The target is a DUF4186 domain-containing protein from Methanococcus maripaludis: MDISDYKKYKEIYKKLMKSEFRAKFQLNNQDKEYIKNKGINKIQNHAFEFLNTRIKPGFIKNDGKQTPMKGHPVFIAQHATATCCRGCIQKWHKFPKNKELTDEEVEYLVGLVMFWINIQMMD

The starting binder is a 120-residue nanobody: QLQLVESGGGLVQAGGSLRLSCTASGFIITMGWFRQGPGKEREFVASISVLYGKTYYADSVKGRFTISRDNAKNTLYLQMNSLKSEDTAVYYCAASHSTTLIELSNVDYWGKGTRVTVSS

The site is mostly helical. It takes in the target's N-terminal stretch from Asp2 to Tyr9, a face running from Ile40 to Lys56, and another from Asp103 to Asn118, mixing hydrophobic and polar side chains with several acidic ones. Numbering is sequential along each chain and follows no antibody scheme. All structures and binding outcomes here are computed, not measured. Each trial is compared with the baseline, the best design so far. The first baseline is the starting nanobody, which has no reliable predicted pose.

## Trial 1: position 52

The variant with leucine in place of the binder's Tyr52 is predicted to lower affinity. The swap gives up an aromatic ring and a hydroxyl, but neither design docks reliably, so contacts cannot explain the loss.

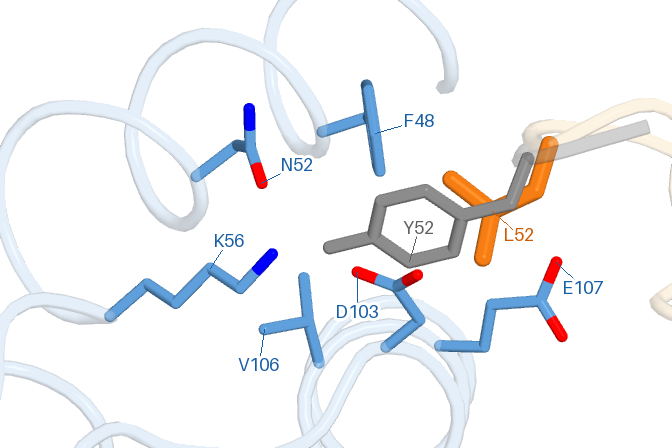
Leucine in place of Tyr52, with the old side chain gray, the new one orange, and target residues including Phe48, Asn52 and Glu107 blue. Only one of the repeated predictions is pictured each time, with dashes for its possible hydrogen bonds; the text goes by what most predictions agree on, which may be fewer bonds.

## Trial 2: positions 29, 52, 105 and 108

With threonine in place of Ile29, tryptophan in place of Tyr52, threonine in place of Ser105 and lysine in place of Asp108, the nanobody is predicted to bind less favorably than the baseline. Its placement remains uncertain, and no single swap can be blamed.

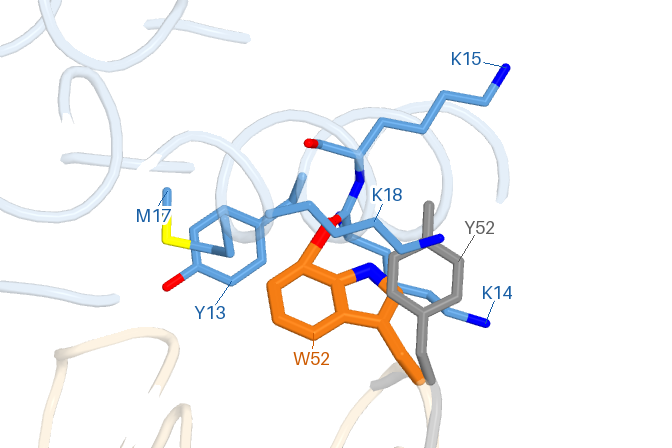
Tryptophan in place of Tyr52 near target Tyr13, Lys14 and Met17, with the old binder laid onto the new pose.

## Trial 3: position 51

The nanobody with lysine in place of Leu51 is expected to bind worse. Charge may be unwelcome at this hydrophobic position, though there is no dependable pose to check. The starting design remains the baseline.

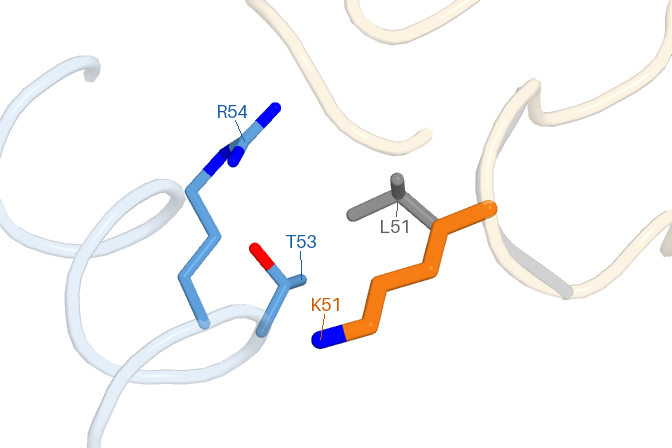
Lysine in place of Leu51 near target Thr53 and Arg54, with the old binder laid onto the new pose.

## Trial 4: position 103

For serine in place of the binder's Glu103, the predicted outcome is a gain of affinity. The nanobody now takes a defined pose, yet Ser103 makes no lasting contact with the target. The benefit is probably indirect, perhaps because a small, neutral side chain suits this part of the third binding loop. The swap is carried forward.

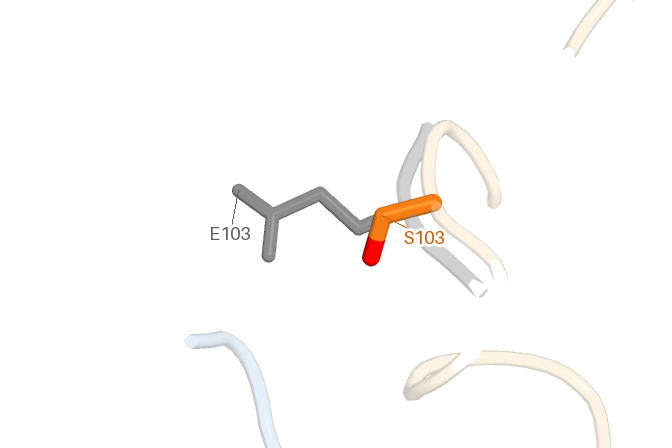
Serine in place of Glu103, with no target residue near enough to draw.

## Trial 5: positions 28, 52, 100 and 102

Valine in place of Ile28, isoleucine in place of Tyr52, leucine in place of Thr100 and methionine in place of Ile102 are together predicted to lower affinity. In the baseline, binder Tyr52 lies against target Phe48, Asp103, Val106 and Glu107 and hydrogen-bonds to target Asn52. Isoleucine retains only Asp103 and Glu107. Nearby, binder Leu51 loses touch with target Glu107, and binder Lys54 loses its salt bridge to Asp103. Contacts at the other swapped positions are unchanged, making position 52 the likeliest cause.

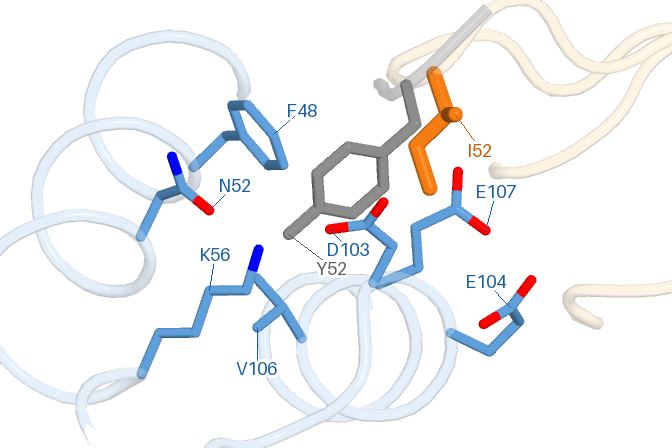
Isoleucine in place of Tyr52, with target Phe48, Asn52, Asp103 and Glu107.

## Trial 6: positions 28, 52, 97 and 98

With alanine in place of Ile28, leucine in place of Tyr52, phenylalanine in place of His97 and leucine in place of Ser98, modelled binding is far less favorable, and no reliable pose remains. In the baseline, His97 rests on target Tyr6, while Ser98 hydrogen-bonds to target Ser4 and the backbone of Asp5. The two leucines remove hydroxyls from separate parts of the interface, which may weaken both at once.

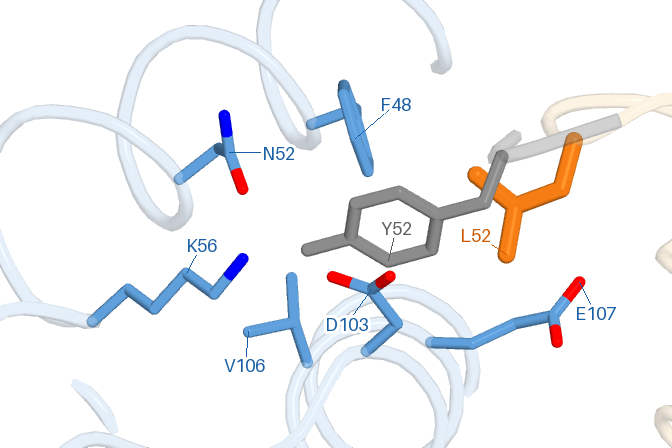
Leucine in place of Tyr52, with target Phe48, Asn52 and Val106.

## Trial 7: positions 29, 52, 97 and 106

The variant with leucine in place of both Ile29 and Tyr52, phenylalanine in place of His97 and arginine in place of Asn106 is expected to bind worse. Leu29 and Phe97 preserve the contacts with target Gly111 and Tyr6, and Arg106 adds a salt bridge to target Asp2. However, Leu52 no longer reaches target Asn52 or Val106, binder Lys54 parts from Asp103, and binder Ser98 loses its bond to Ser4. These losses appear to outweigh the gains.

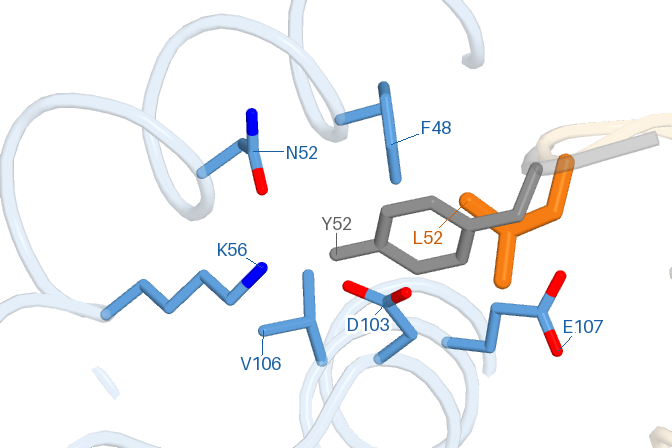
Leucine in place of Tyr52, with target Phe48, Asp103 and Glu107.

## Trial 8: position 106

For lysine in place of Asn106, the prediction is a gain of affinity. Asparagine only grazes target Asp2, whereas lysine lies along Asp2 and Ile3 and hydrogen-bonds to the Ile3 backbone. Its length and positive charge plausibly suit this acidic stretch. Binder Thr99 also gains contact with target Glu104, although Ser98 loses its bond to target Ser4. Lys106 joins Ser103 in the baseline.

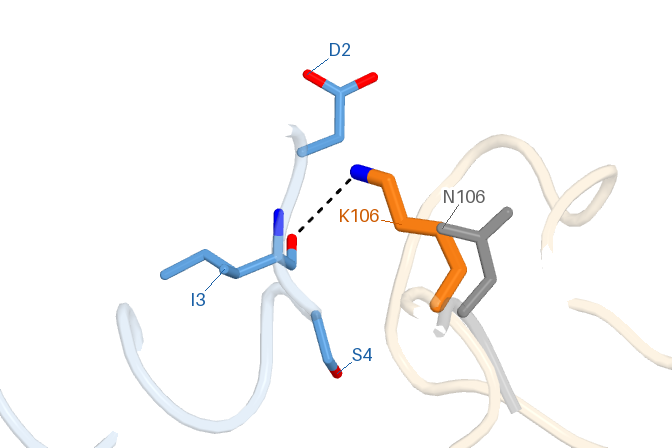
Lysine in place of Asn106, with target Asp2, Ile3 and Ser4.

## Trial 9: positions 27, 28, 56 and 100

Isoleucine in place of Phe27, alanine in place of Ile28, leucine in place of Tyr56 and glycine in place of Thr100 are together predicted to enhance affinity. Phe27 sits against target Met114, Phe115 and Asn118. Ile27 keeps Met114 and trades the others for Ile40, Asn41 and Gln44, spanning two helices. Ala28 keeps the hydrogen bond to target Gln44, which needs only the binder's backbone, and positions 56 and 100 still make no stable contact. Elsewhere, binder Ile29 gains target Glu107, and Ser98 regains its bond to Ser4. The new fit at 27 may explain the gain, but it is not isolated. All four swaps are carried forward.

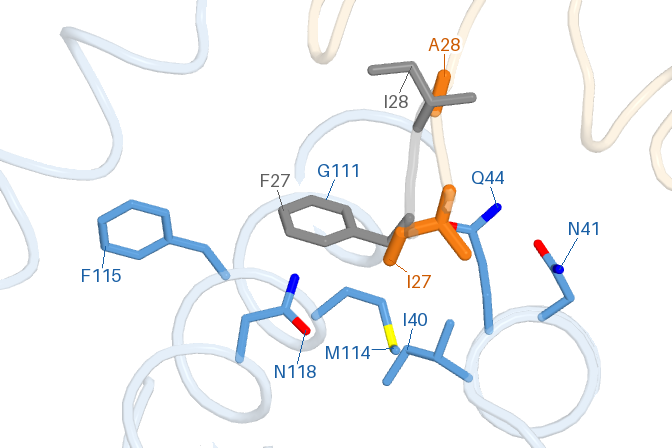
Isoleucine in place of Phe27 and alanine in place of Ile28, with target Ile40, Gln44, Met114 and Phe115.

## Trial 10: position 103

With arginine in place of the binder's Ser103, computed binding is far less favorable. Neither residue holds a target contact, and the loss of binder Ser98's bond to target Ser4 hardly explains so large a drop. Serine outperforms both glutamate and arginine, suggesting that long, charged side chains fit poorly here whatever their sign.

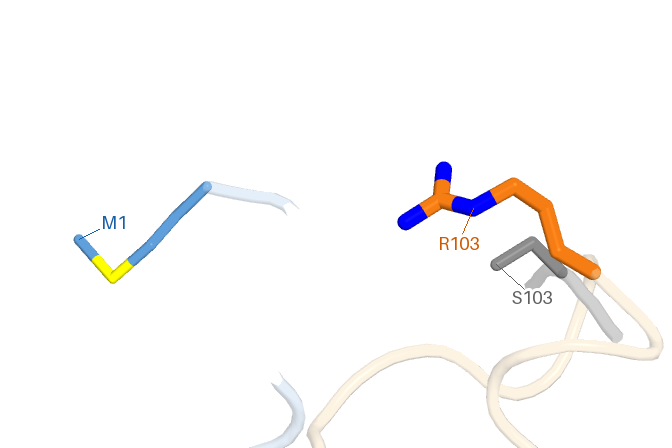
Arginine in place of Ser103, with target Met1.

## Trial 11: positions 52, 98, 99 and 106

The variant with phenylalanine in place of Tyr52, asparagine in place of Ser98, aspartate in place of Thr99 and glutamate in place of Lys106 is expected to bind far worse. It cannot be placed reliably. Phenylalanine lacks the hydroxyl of Tyr52, which in this baseline hydrogen-bonds to target Asn52 and Lys56. Thr99 lies against target Glu104 and Glu107, and Lys106 now just brushes Asp2, so acids at those positions may be repelled.

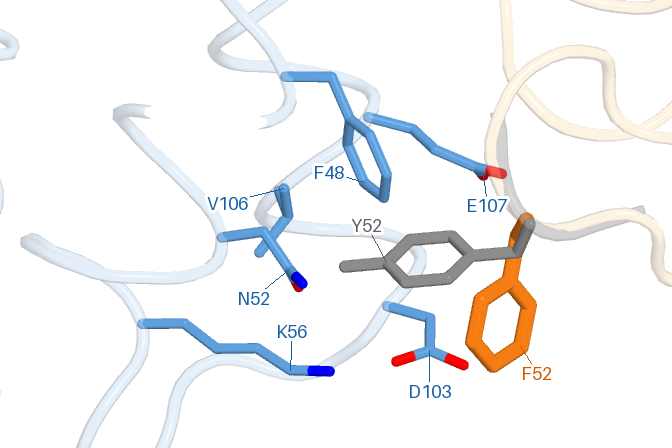
Phenylalanine in place of Tyr52, laid onto the baseline pose, with target Phe48, Asn52 and Lys56.

## Trial 12: position 27

For methionine in place of Ile27, the predicted outcome is a loss of affinity. Methionine keeps target Ile40 and Gln44 but loses Asn41 and Met114. Compact, branched isoleucine seems to fill the space between the helices better than a flexible chain does.

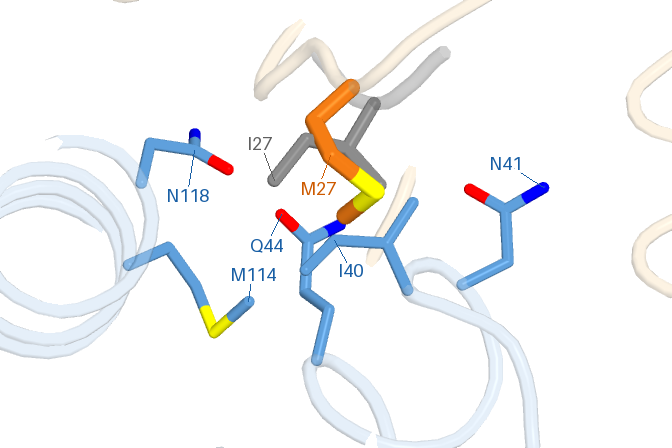
Methionine in place of Ile27, with target Ile40, Asn41, Gln44 and Met114.

## Trial 13: positions 27, 28, 97 and 98

Serine in place of Ile27, histidine in place of Ala28, lysine in place of His97 and arginine in place of Ser98 are predicted to lower affinity sharply. No dependable pose survives. Serine is probably too small and polar to replace Ile27's packing, and the long basic side chains may disturb the fit against target Ser4, Asp5 and Tyr6.

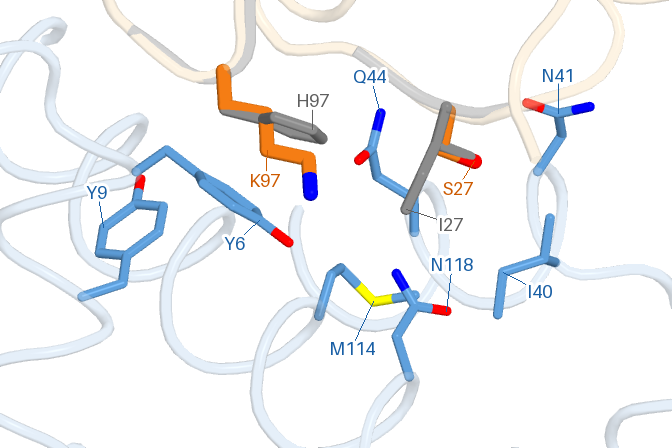
Serine in place of Ile27 and lysine in place of His97, laid onto the baseline pose, with target Tyr6, Ile40 and Met114.

## Trial 14: positions 27, 29, 52 and 106

With phenylalanine in place of Ile27, leucine in place of both Ile29 and Tyr52, and glutamate in place of Lys106, modelled binding is far less favorable, and the pose becomes uncertain. Leucine cannot make Tyr52's side-chain hydrogen bonds, and glutamate would sit near target Asp2, but the four effects cannot be separated.

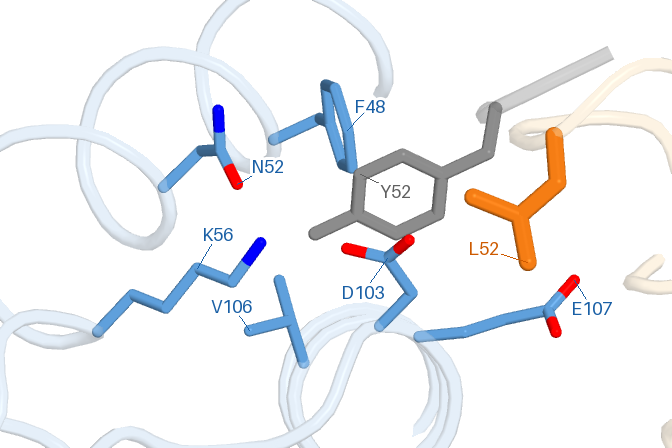
Leucine in place of Tyr52, with target Phe48, Asn52 and Lys56.

## Trial 15: positions 51, 52, 54 and 97

The variant with methionine in place of Leu51, histidine in place of both Tyr52 and Lys54, and valine in place of His97 is expected to bind far worse. It has no settled pose. In the baseline, Leu51 nestles among target Gln44, Phe48, Glu107 and Val110, and Lys54 forms salt bridges with target Asp103 and Glu104. Histidine, shorter and mostly neutral, probably replaces neither that charge nor Tyr52's reach.

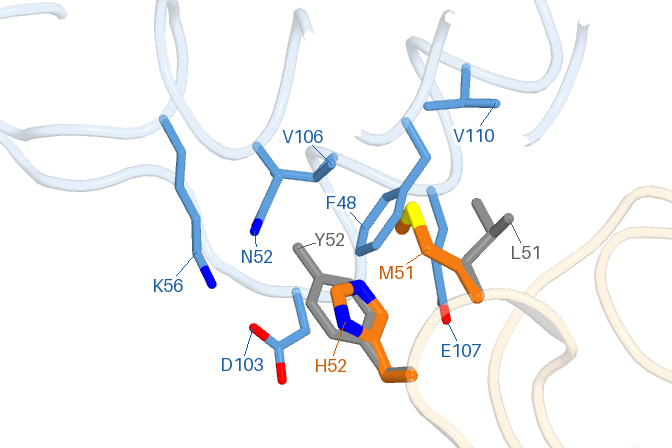
Methionine in place of Leu51 and histidine in place of Tyr52, laid onto the baseline pose, with target Phe48, Glu107 and Val110.

## Trial 16: position 26

For arginine in place of Gly26, the prediction is a large loss of affinity, with no reliable pose. Glycine's faint contact with target Asn41 does not explain this. The first binding loop may need its flexibility, or may lack room for arginine.

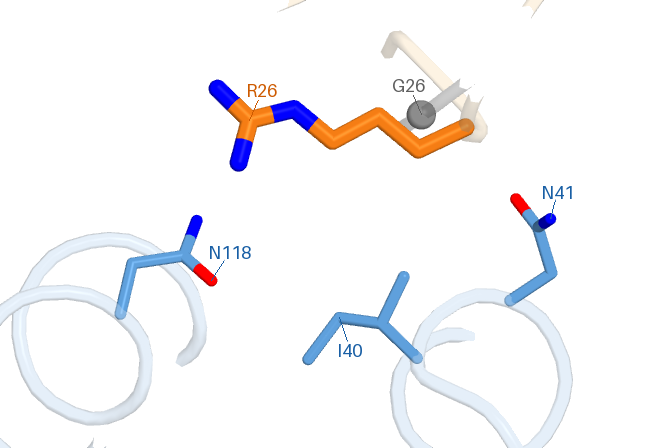
Arginine in place of Gly26, laid onto the baseline pose, with target Ile40, Asn41 and Asn118.

## What the target wants

The best design comes from trial 9 and carries Ile27, Ala28, Leu56, Gly100, Ser103 and Lys106. It has a confidently modelled interface and is predicted to bind far better than the start.

Its sequence is: QLQLVESGGGLVQAGGSLRLSCTASGIAITMGWFRQGPGKEREFVASISVLYGKTLYADSVKGRFTISRDNAKNTLYLQMNSLKSEDTAVYYCAASHSTGLISLSKVDYWGKGTRVTVSS

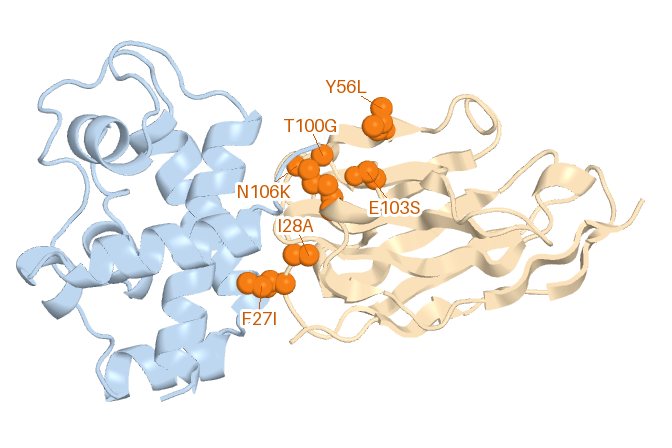
The final complex, with the target pale blue, the binder pale orange, and side chains that differ from the start as orange spheres.

The predictions favor three cooperating patches on the binder. In the first loop, branched, hydrophobic Ile27 spans target Ile40 and Met114, beside Gly26, a backbone hydrogen bond from position 28, and packing from Ile29. In the second, hydrophobic Leu51 and Tyr52 cover target Phe48, the tyrosine adds hydrogen bonds, Ser49 bonds to target Glu107, and positive Lys54 meets target Asp103 and Glu104. In the third, His97, small polar Ser98 and Asp108 hold the target's N-terminal stretch, while neutral Thr99 lies against target Glu104 and Glu107. Single swaps also favor serine at binder position 103 and lysine at 106, despite little or no final contact.

The predictions argue against arginine at binder position 26, methionine at 27, lysine at 51, and long, charged residues at 103. Every variant lacking Tyr52 is predicted to bind worse, though only leucine is tested alone. Acids at 99 and 106 also look unfavorable, on the weaker evidence of combined swaps.